# Fitting a nanobody to an exposed strand of Nocardia thioredoxin

This site on Nocardia thioredoxin poses a mixed chemical problem. A tryptophan, a proline and small aliphatic residues offer nonpolar surface, but they lie among exposed backbone groups, a glutamine and several basic side chains. A binder has to cover the greasy parts while paying for any polar group it takes away from water.

Target sequence: MSGTLKDVTGASFEREIERSERPVLVLFWAAWDGWAEYQAVLGEVVAGYRGKVDGCRINADEHADTAAKCGVRALPTLVLFDRGVWVAQKPGVRTKEQLIAFIDQHL

Starting nanobody: QVQLQESGGGLVQAGGSLRLSCAVSGITVSEYIMYWYRQAPGKQRELVAIINTAGLKSYADSAKGRFTISRDNTKNTVYLQMDNLKPEDTAVYYCNADDVYDDYWGQGTQVTVSS

In silico complex, binder last:
Amino acid sequence: MSGTLKDVTGASFEREIERSERPVLVLFWAAWDGWAEYQAVLGEVVAGYRGKVDGCRINADEHADTAAKCGVRALPTLVLFDRGVWVAQKPGVRTKEQLIAFIDQHL
Amino acid sequence: QVQLQESGGGLVQAGGSLRLSCAVSGITVSEYIMYWYRQAPGKQRELVAIINTAGLKSYADSAKGRFTISRDNTKNTVYLQMDNLKPEDTAVYYCNADDVYDDYWGQGTQVTVSS
Repeated sequence: MSGTLKDVTGASFEREIERSERPVLVLFWAAWDGWAEYQAVLGEVVAGYRGKVDGCRINADEHADTAAKCGVRALPTLVLFDRGVWVAQKPGVRTKEQLIAFIDQHL
Repeated sequence: QVQLQESGGGLVQAGGSLRLSCAVSGITVSEYIMYWYRQAPGKQRELVAIINTAGLKSYADSAKGRFTISRDNTKNTVYLQMDNLKPEDTAVYYCNADDVYDDYWGQGTQVTVSS
């Protein structure tokens, strides 16, 4: 259902992020970081935007080249793209309120 | 001990330029996401510019086309070049370094733009 972040890979990055016509919130994650609860929060936040903002996740262990290209050195890290352009980044876990503020200041 | 020291502020006429510096010790600037924020009296602190560890840059709408963030890793210093300054740019400007565990701020430097 609508709280789930779409998996994006190095192969799908161009289609899903670079060619997107909307802002995309990207979570860079790894299985060992314990982020499952954080992913659910992100999914809920993105769903609240009713399609104004898309959400996805990229496994940084599996797609290290993609993470490096985006300037992601630590996990978890959020990156916001707007119509394919990097606009902002926040490392670490954020509260729901902080996530909303982060997204809103870049819309 | 981490220190972020802003400098380069001052009084300038509208249309003029200033270059702000943020000299950093105790951390390596290239390992952090570096930000410039500003705060005018009675207003909320607002983001001005970002540079990430890969050198990707972004600017607030109010700064686009006039301000440039840059980093000199050999001097461990971040800069904000401000051109075509306007009275609404008057504020205290703050340097910020952020990563997963740490959030460091400088004390700020005053920029005053006279009409």

Nothing here rests on a binding measurement, as every structure and outcome is predicted. Numbering runs sequentially along each chain and follows no antibody scheme.

At the start, the binder's CDR1 and CDR2 meet the target strand from W86 to P91, and CDR2 also reaches target C70, G71 and R73. CDR3 sits around target A74, K90, P91, G92 and R94. Each variant is made from the best design so far, the incumbent, and compared with it.

## CDR2 around the target's tryptophan

The first variant is N52->L/S58->F. Binder N52 rests against target W86 and hydrogen bonds to Q89 and the backbone of C70. Binder S58 touches target W86 and V87 and hydrogen bonds to the V87 backbone. With both changes introduced, predicted affinity falls sharply. The binder can no longer be placed reliably, so there are no new contacts to read. Losing the polar side chains or adding bulk could be responsible, at either position.

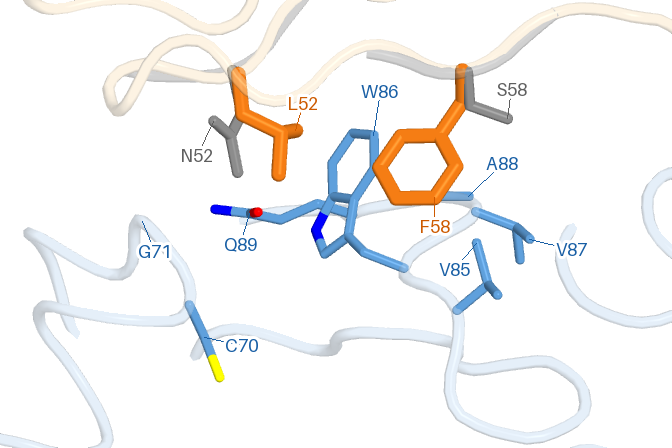
N52->L/S58->F overlaid on the earlier pose, with old side chains gray, new ones orange, and target residues including C70, W86, V87 and Q89 blue. In every panel, a dashed line is a polar contact in that particular model; the discussion ignores those that don't recur across predictions.

N52->I changes only the asparagine that meets target C70, W86 and Q89. This variant gives a large loss in predicted affinity, again without a trustworthy complex. Isoleucine is fairly close in size but branched and nonpolar, which suggests that the amide's hydrogen bonds matter here.

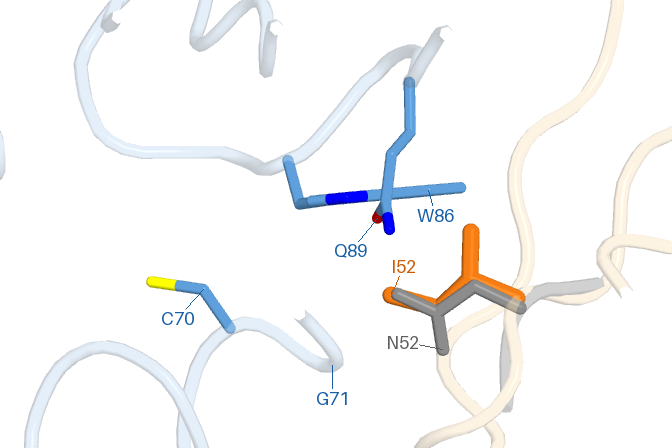
N52->I superimposed on the earlier pose beside target C70, G71, W86 and Q89.

## CDR2 and CDR3 against the target's loops

T53->L/V100->L alters both loops. Binder T53 hydrogen bonds to the backbone of target G71 and leans on R73, while binder V100 covers target A74, P91 and G92. Against the incumbent, the predicted outcome is a large gain, and both changes are carried forward.

L53 keeps the R73 contact without the hydrogen bond, and L100 lies against A74 and P91. Elsewhere, binder N52 settles against target Q89, while binder D98 loses its contact with target P91 and its salt bridge to R94. The leucines may bury enough nonpolar surface to outweigh the lost polar contacts, though neither can be credited alone.

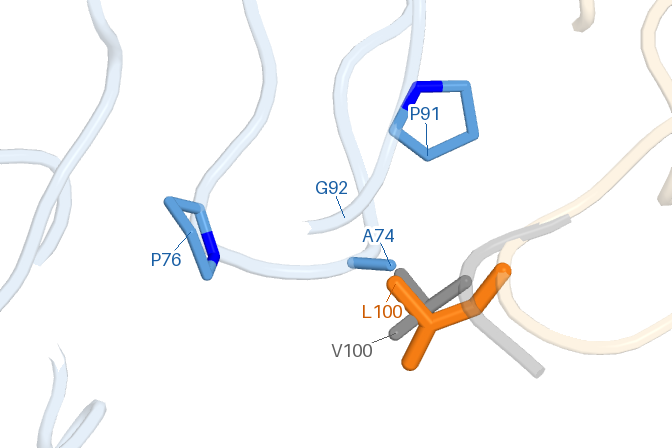
V100->L with target A74, P76, P91 and G92.

L53->N/L100->Q puts amides in place of the leucines that touch target R73 and the A74/P91 patch, respectively. With this pair introduced, modelled affinity falls. N53 still meets R73, but Q100 retains only P91. The likely cost is poorer coverage of nonpolar surface, which includes the hydrocarbon stem of the arginine.

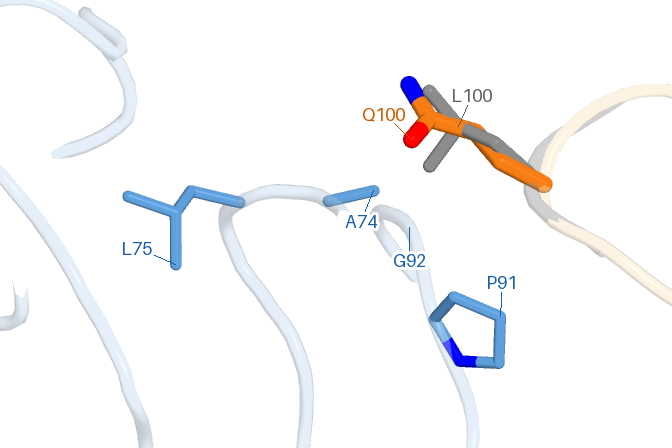
L100->Q with target A74, L75, P91 and G92.

In N52->I/L100->D, the changes fall on the asparagine bonded to target C70 and Q89 and the leucine over target A74 and P91. The variant shows a large predicted loss and has no dependable binding geometry. N52->I was already damaging on its own, so the aspartate's share is unknown, although a charge on a nonpolar patch is usually costly.

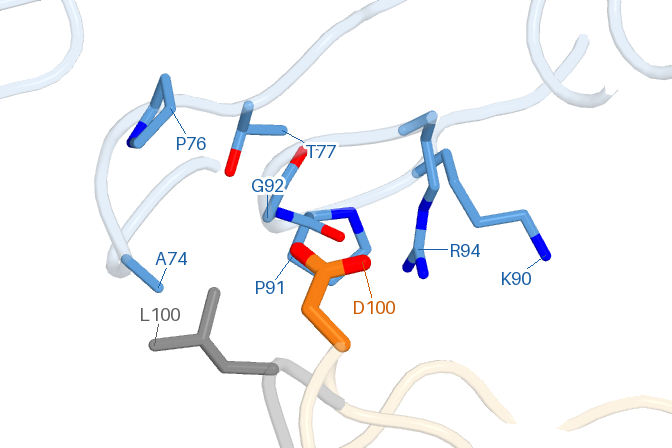
L100->D overlaid on the earlier pose near target A74, K90, P91 and R94.

D99->F replaces a CDR3 aspartate that only grazes target P91. Relative to the incumbent, the computed result is a gain in binding, and F99 is kept. The ring reaches target R73, A74 and P91. It probably extends the nonpolar contact made by the neighbouring L100, using surface that the short, charged aspartate left uncovered.

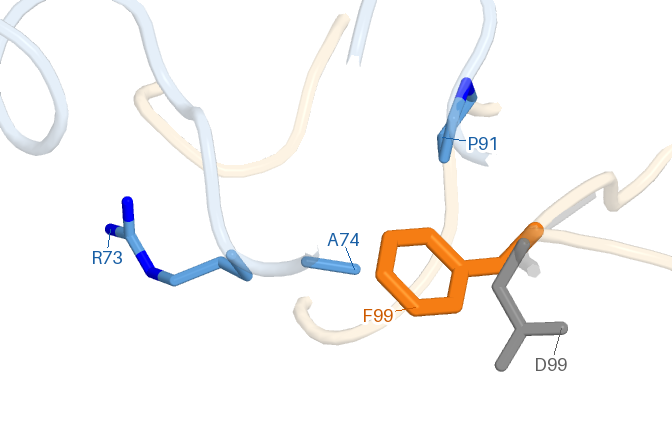
D99->F with target R73, A74 and P91.

F99->W/Y101->V enlarges that ring over target R73, A74 and P91, and replaces binder Y101, which hydrogen bonds to the backbone of target V93. With these changes in place, expected affinity drops steeply, and the binder's position becomes uncertain. The indole may be too big, or the tyrosine may be needed for its contact or for the shape of CDR3. This pair cannot separate those explanations.

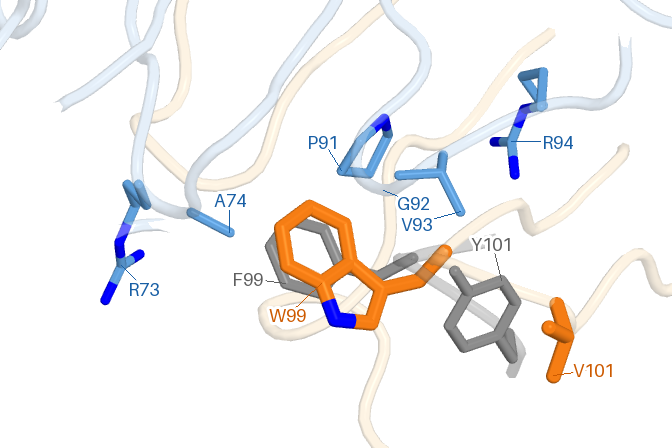
F99->W/Y101->V with target R73, A74, P91 and V93 among the residues drawn.

## CDR1 and CDR2 along the strand

I33->Y/L56->R changes a CDR1 isoleucine resting on target Q89 and P91, and a CDR2 leucine lying against target C70 and W86. The variant brings a large loss in predicted affinity, with no credible docking arrangement. Both new side chains are larger and more polar, so crowding and the cost of shedding water are plausible causes.

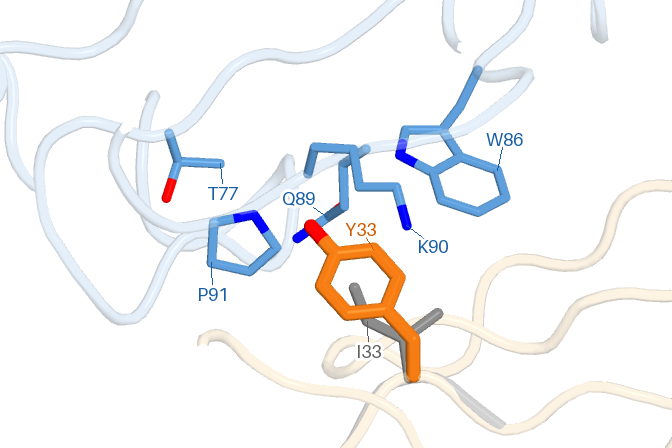
I33->Y superimposed on the earlier pose near target W86, Q89, K90 and P91.

I33->Y alone isolates the change over target Q89 and P91. Compared with the incumbent, the predicted outcome is again a large loss, and the complex remains unresolved. Tyrosine is therefore enough to do the damage, perhaps because its ring cannot fit where isoleucine does. The separate effect of L56->R stays unknown.

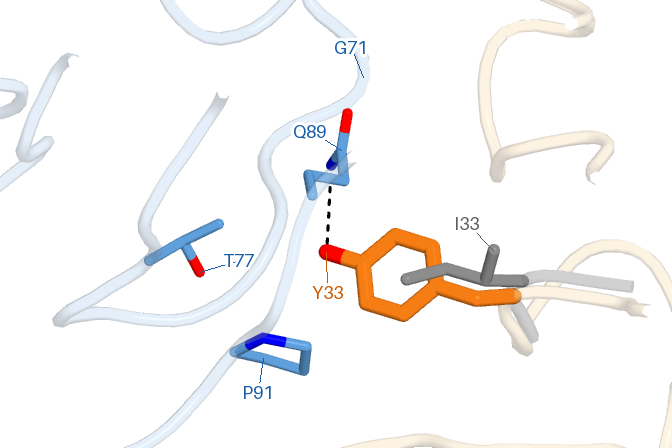
I33->Y with target G71, T77, Q89 and P91.

## CDR3 beside the target's proline

L100->N replaces a leucine that, in the incumbent, contacts target A74 and P91 and hydrogen bonds through its own backbone to target R94. With asparagine introduced, computed affinity falls a long way, and no reliable placement emerges. This single change supports the inference that the patch prefers a nonpolar partner, in keeping with the earlier variants containing Q100 and D100.

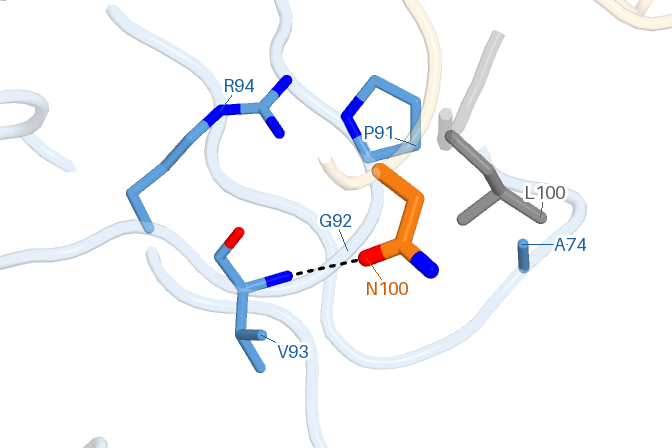
L100->N with target A74, P91, G92, V93 and R94.

## The flanks of CDR2

I50->Y/S58->M alters binder I50, which sits against target W86 and A88, and binder S58, which meets target W86 and V87 and bonds to the V87 backbone. This variant yields a large predicted loss in affinity, and its contacts cannot be assigned with confidence. Extra bulk may hold the binder off the strand, and methionine lacks the serine hydroxyl, but neither change is tested alone.

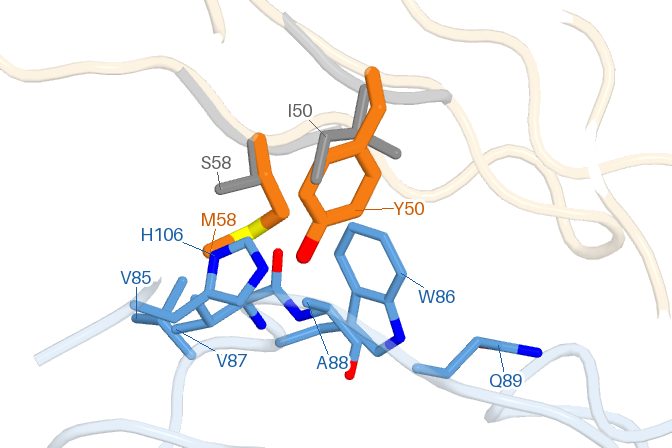
I50->Y/S58->M overlaid on the earlier pose along target V85 to Q89, with H106 also drawn.

K57->L changes a binder lysine that has only glancing contact with target W86. Set against the incumbent, the modelled binding outcome is a large loss. Leucine is just as marginal a neighbour of W86, so the contacts do not explain the result.

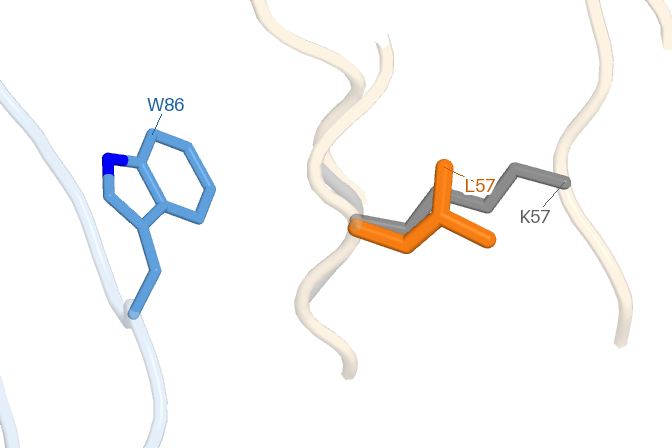
K57->L beside target W86.

## The surface around target P91

I33->N puts a small polar side chain in place of the CDR1 isoleucine on target Q89 and P91. Once it is introduced, predicted affinity drops heavily, and the binder has no well-defined position. Since tyrosine and asparagine both fare badly, excess size cannot be the whole explanation. The position seems to need isoleucine's shape, its nonpolar character, or both.

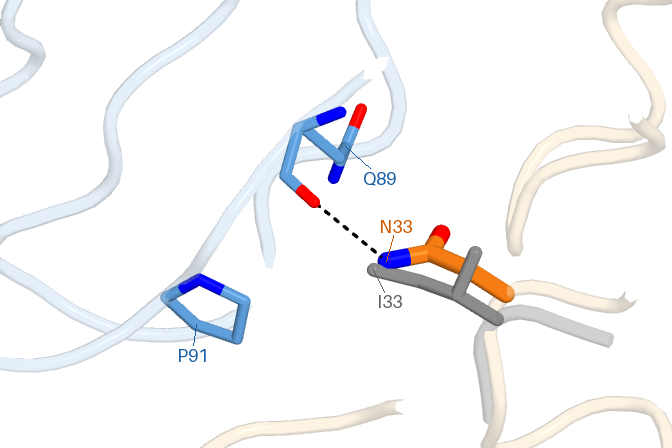
I33->N with target Q89 and P91.

F99->D/L100->A removes the ring over target R73, A74 and P91 and shortens the leucine that meets A74, P91 and R94. The variant gives a loss in predicted affinity. D99 merely brushes P91 and R94, A100 keeps only P91, and binder L53 picks up a contact with target G71. Reduced nonpolar coverage is the likely cause. The loss is smaller than for L100->N, possibly because alanine brings no polar side chain onto the patch.

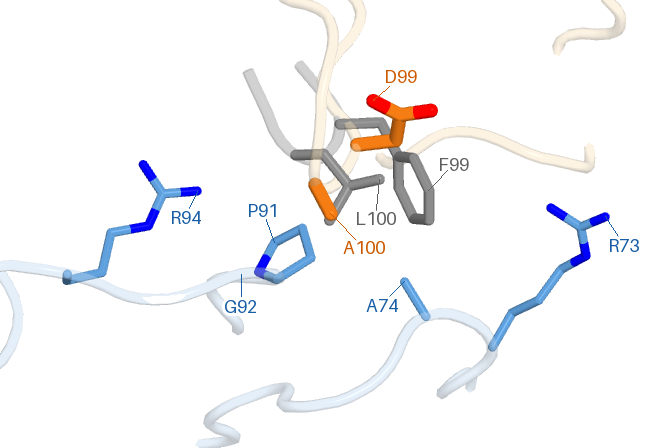
F99->D/L100->A with target R73, A74, P91, G92 and R94.

## The helix end and the target's K90

L56->D places a carboxylate where the CDR2 leucine lies against target C70 and W86. With the incumbent as reference, the expected outcome is a large loss of binding, and the model cannot settle on a complex. Aspartate probably gives up the nonpolar contact while being expensive to bury beside the tryptophan.

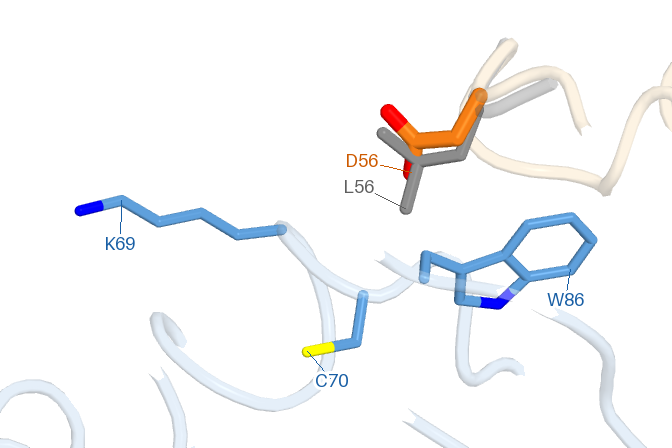
L56->D superimposed on the earlier pose beside target K69, C70 and W86.

A54->V/D98->E changes binder A54, which skims target A68 through G71, and binder D98, which in the incumbent hardly reaches target K90. With both introduced, predicted affinity rises, and the variant becomes the incumbent. V54 rests against G71, and E98 forms a salt bridge with K90. Valine may fill a small gap while glutamate's extra methylene brings the charge within range, but their contributions are not separated.

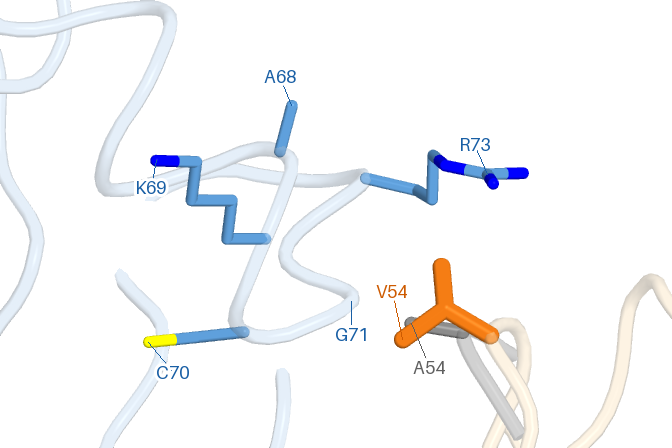
A54->V with target A68, K69, C70, G71 and R73.

## The interface as a whole

The best design carries T53->L/A54->V/D98->E/D99->F/V100->L. It is predicted to bind far better than the starting nanobody, and its interface is modelled with confidence.

Final sequence: QVQLQESGGGLVQAGGSLRLSCAVSGITVSEYIMYWYRQAPGKQRELVAIINLVGLKSYADSAKGRFTISRDNTKNTVYLQMDNLKPEDTAVYYCNAEFLYDDYWGQGTQVTVSS

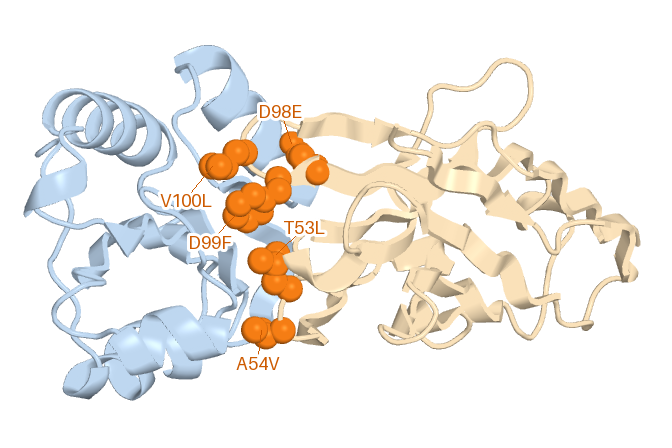
The final complex, with the target pale blue, the binder pale orange, and side chains that differ from the start shown as orange spheres.

Along the target strand, the predictions favor medium-sized aliphatic side chains around a polar core. Binder I33 covers target Q89 and P91, and binder I50 and L56 meet target W86. Binder N52 supplies hydrogen bonds to target C70 and Q89, and binder S58 bonds to the backbone of target V87. Single changes support keeping I33, N52 and L56, whereas the case for I50 and S58 comes from paired changes. So does the case for binder Y101, which bonds to the backbone of target V93.

Over target R73, A74 and P91, the predictions favor generous nonpolar coverage, with phenylalanine at binder position 99 and leucine at 100. Binder L53, V54 and E98 each arrive as part of a favorable pair, suggesting aliphatic groups near target G71 and R73 and an acid long enough to reach target K90.

The changes to avoid, on these predictions, are polar or charged side chains at binder positions 33, 56, 99 and 100, aliphatic replacements for N52, and extra bulk against the strand. Binder K57 is also best retained, even though it makes little visible contact with the target.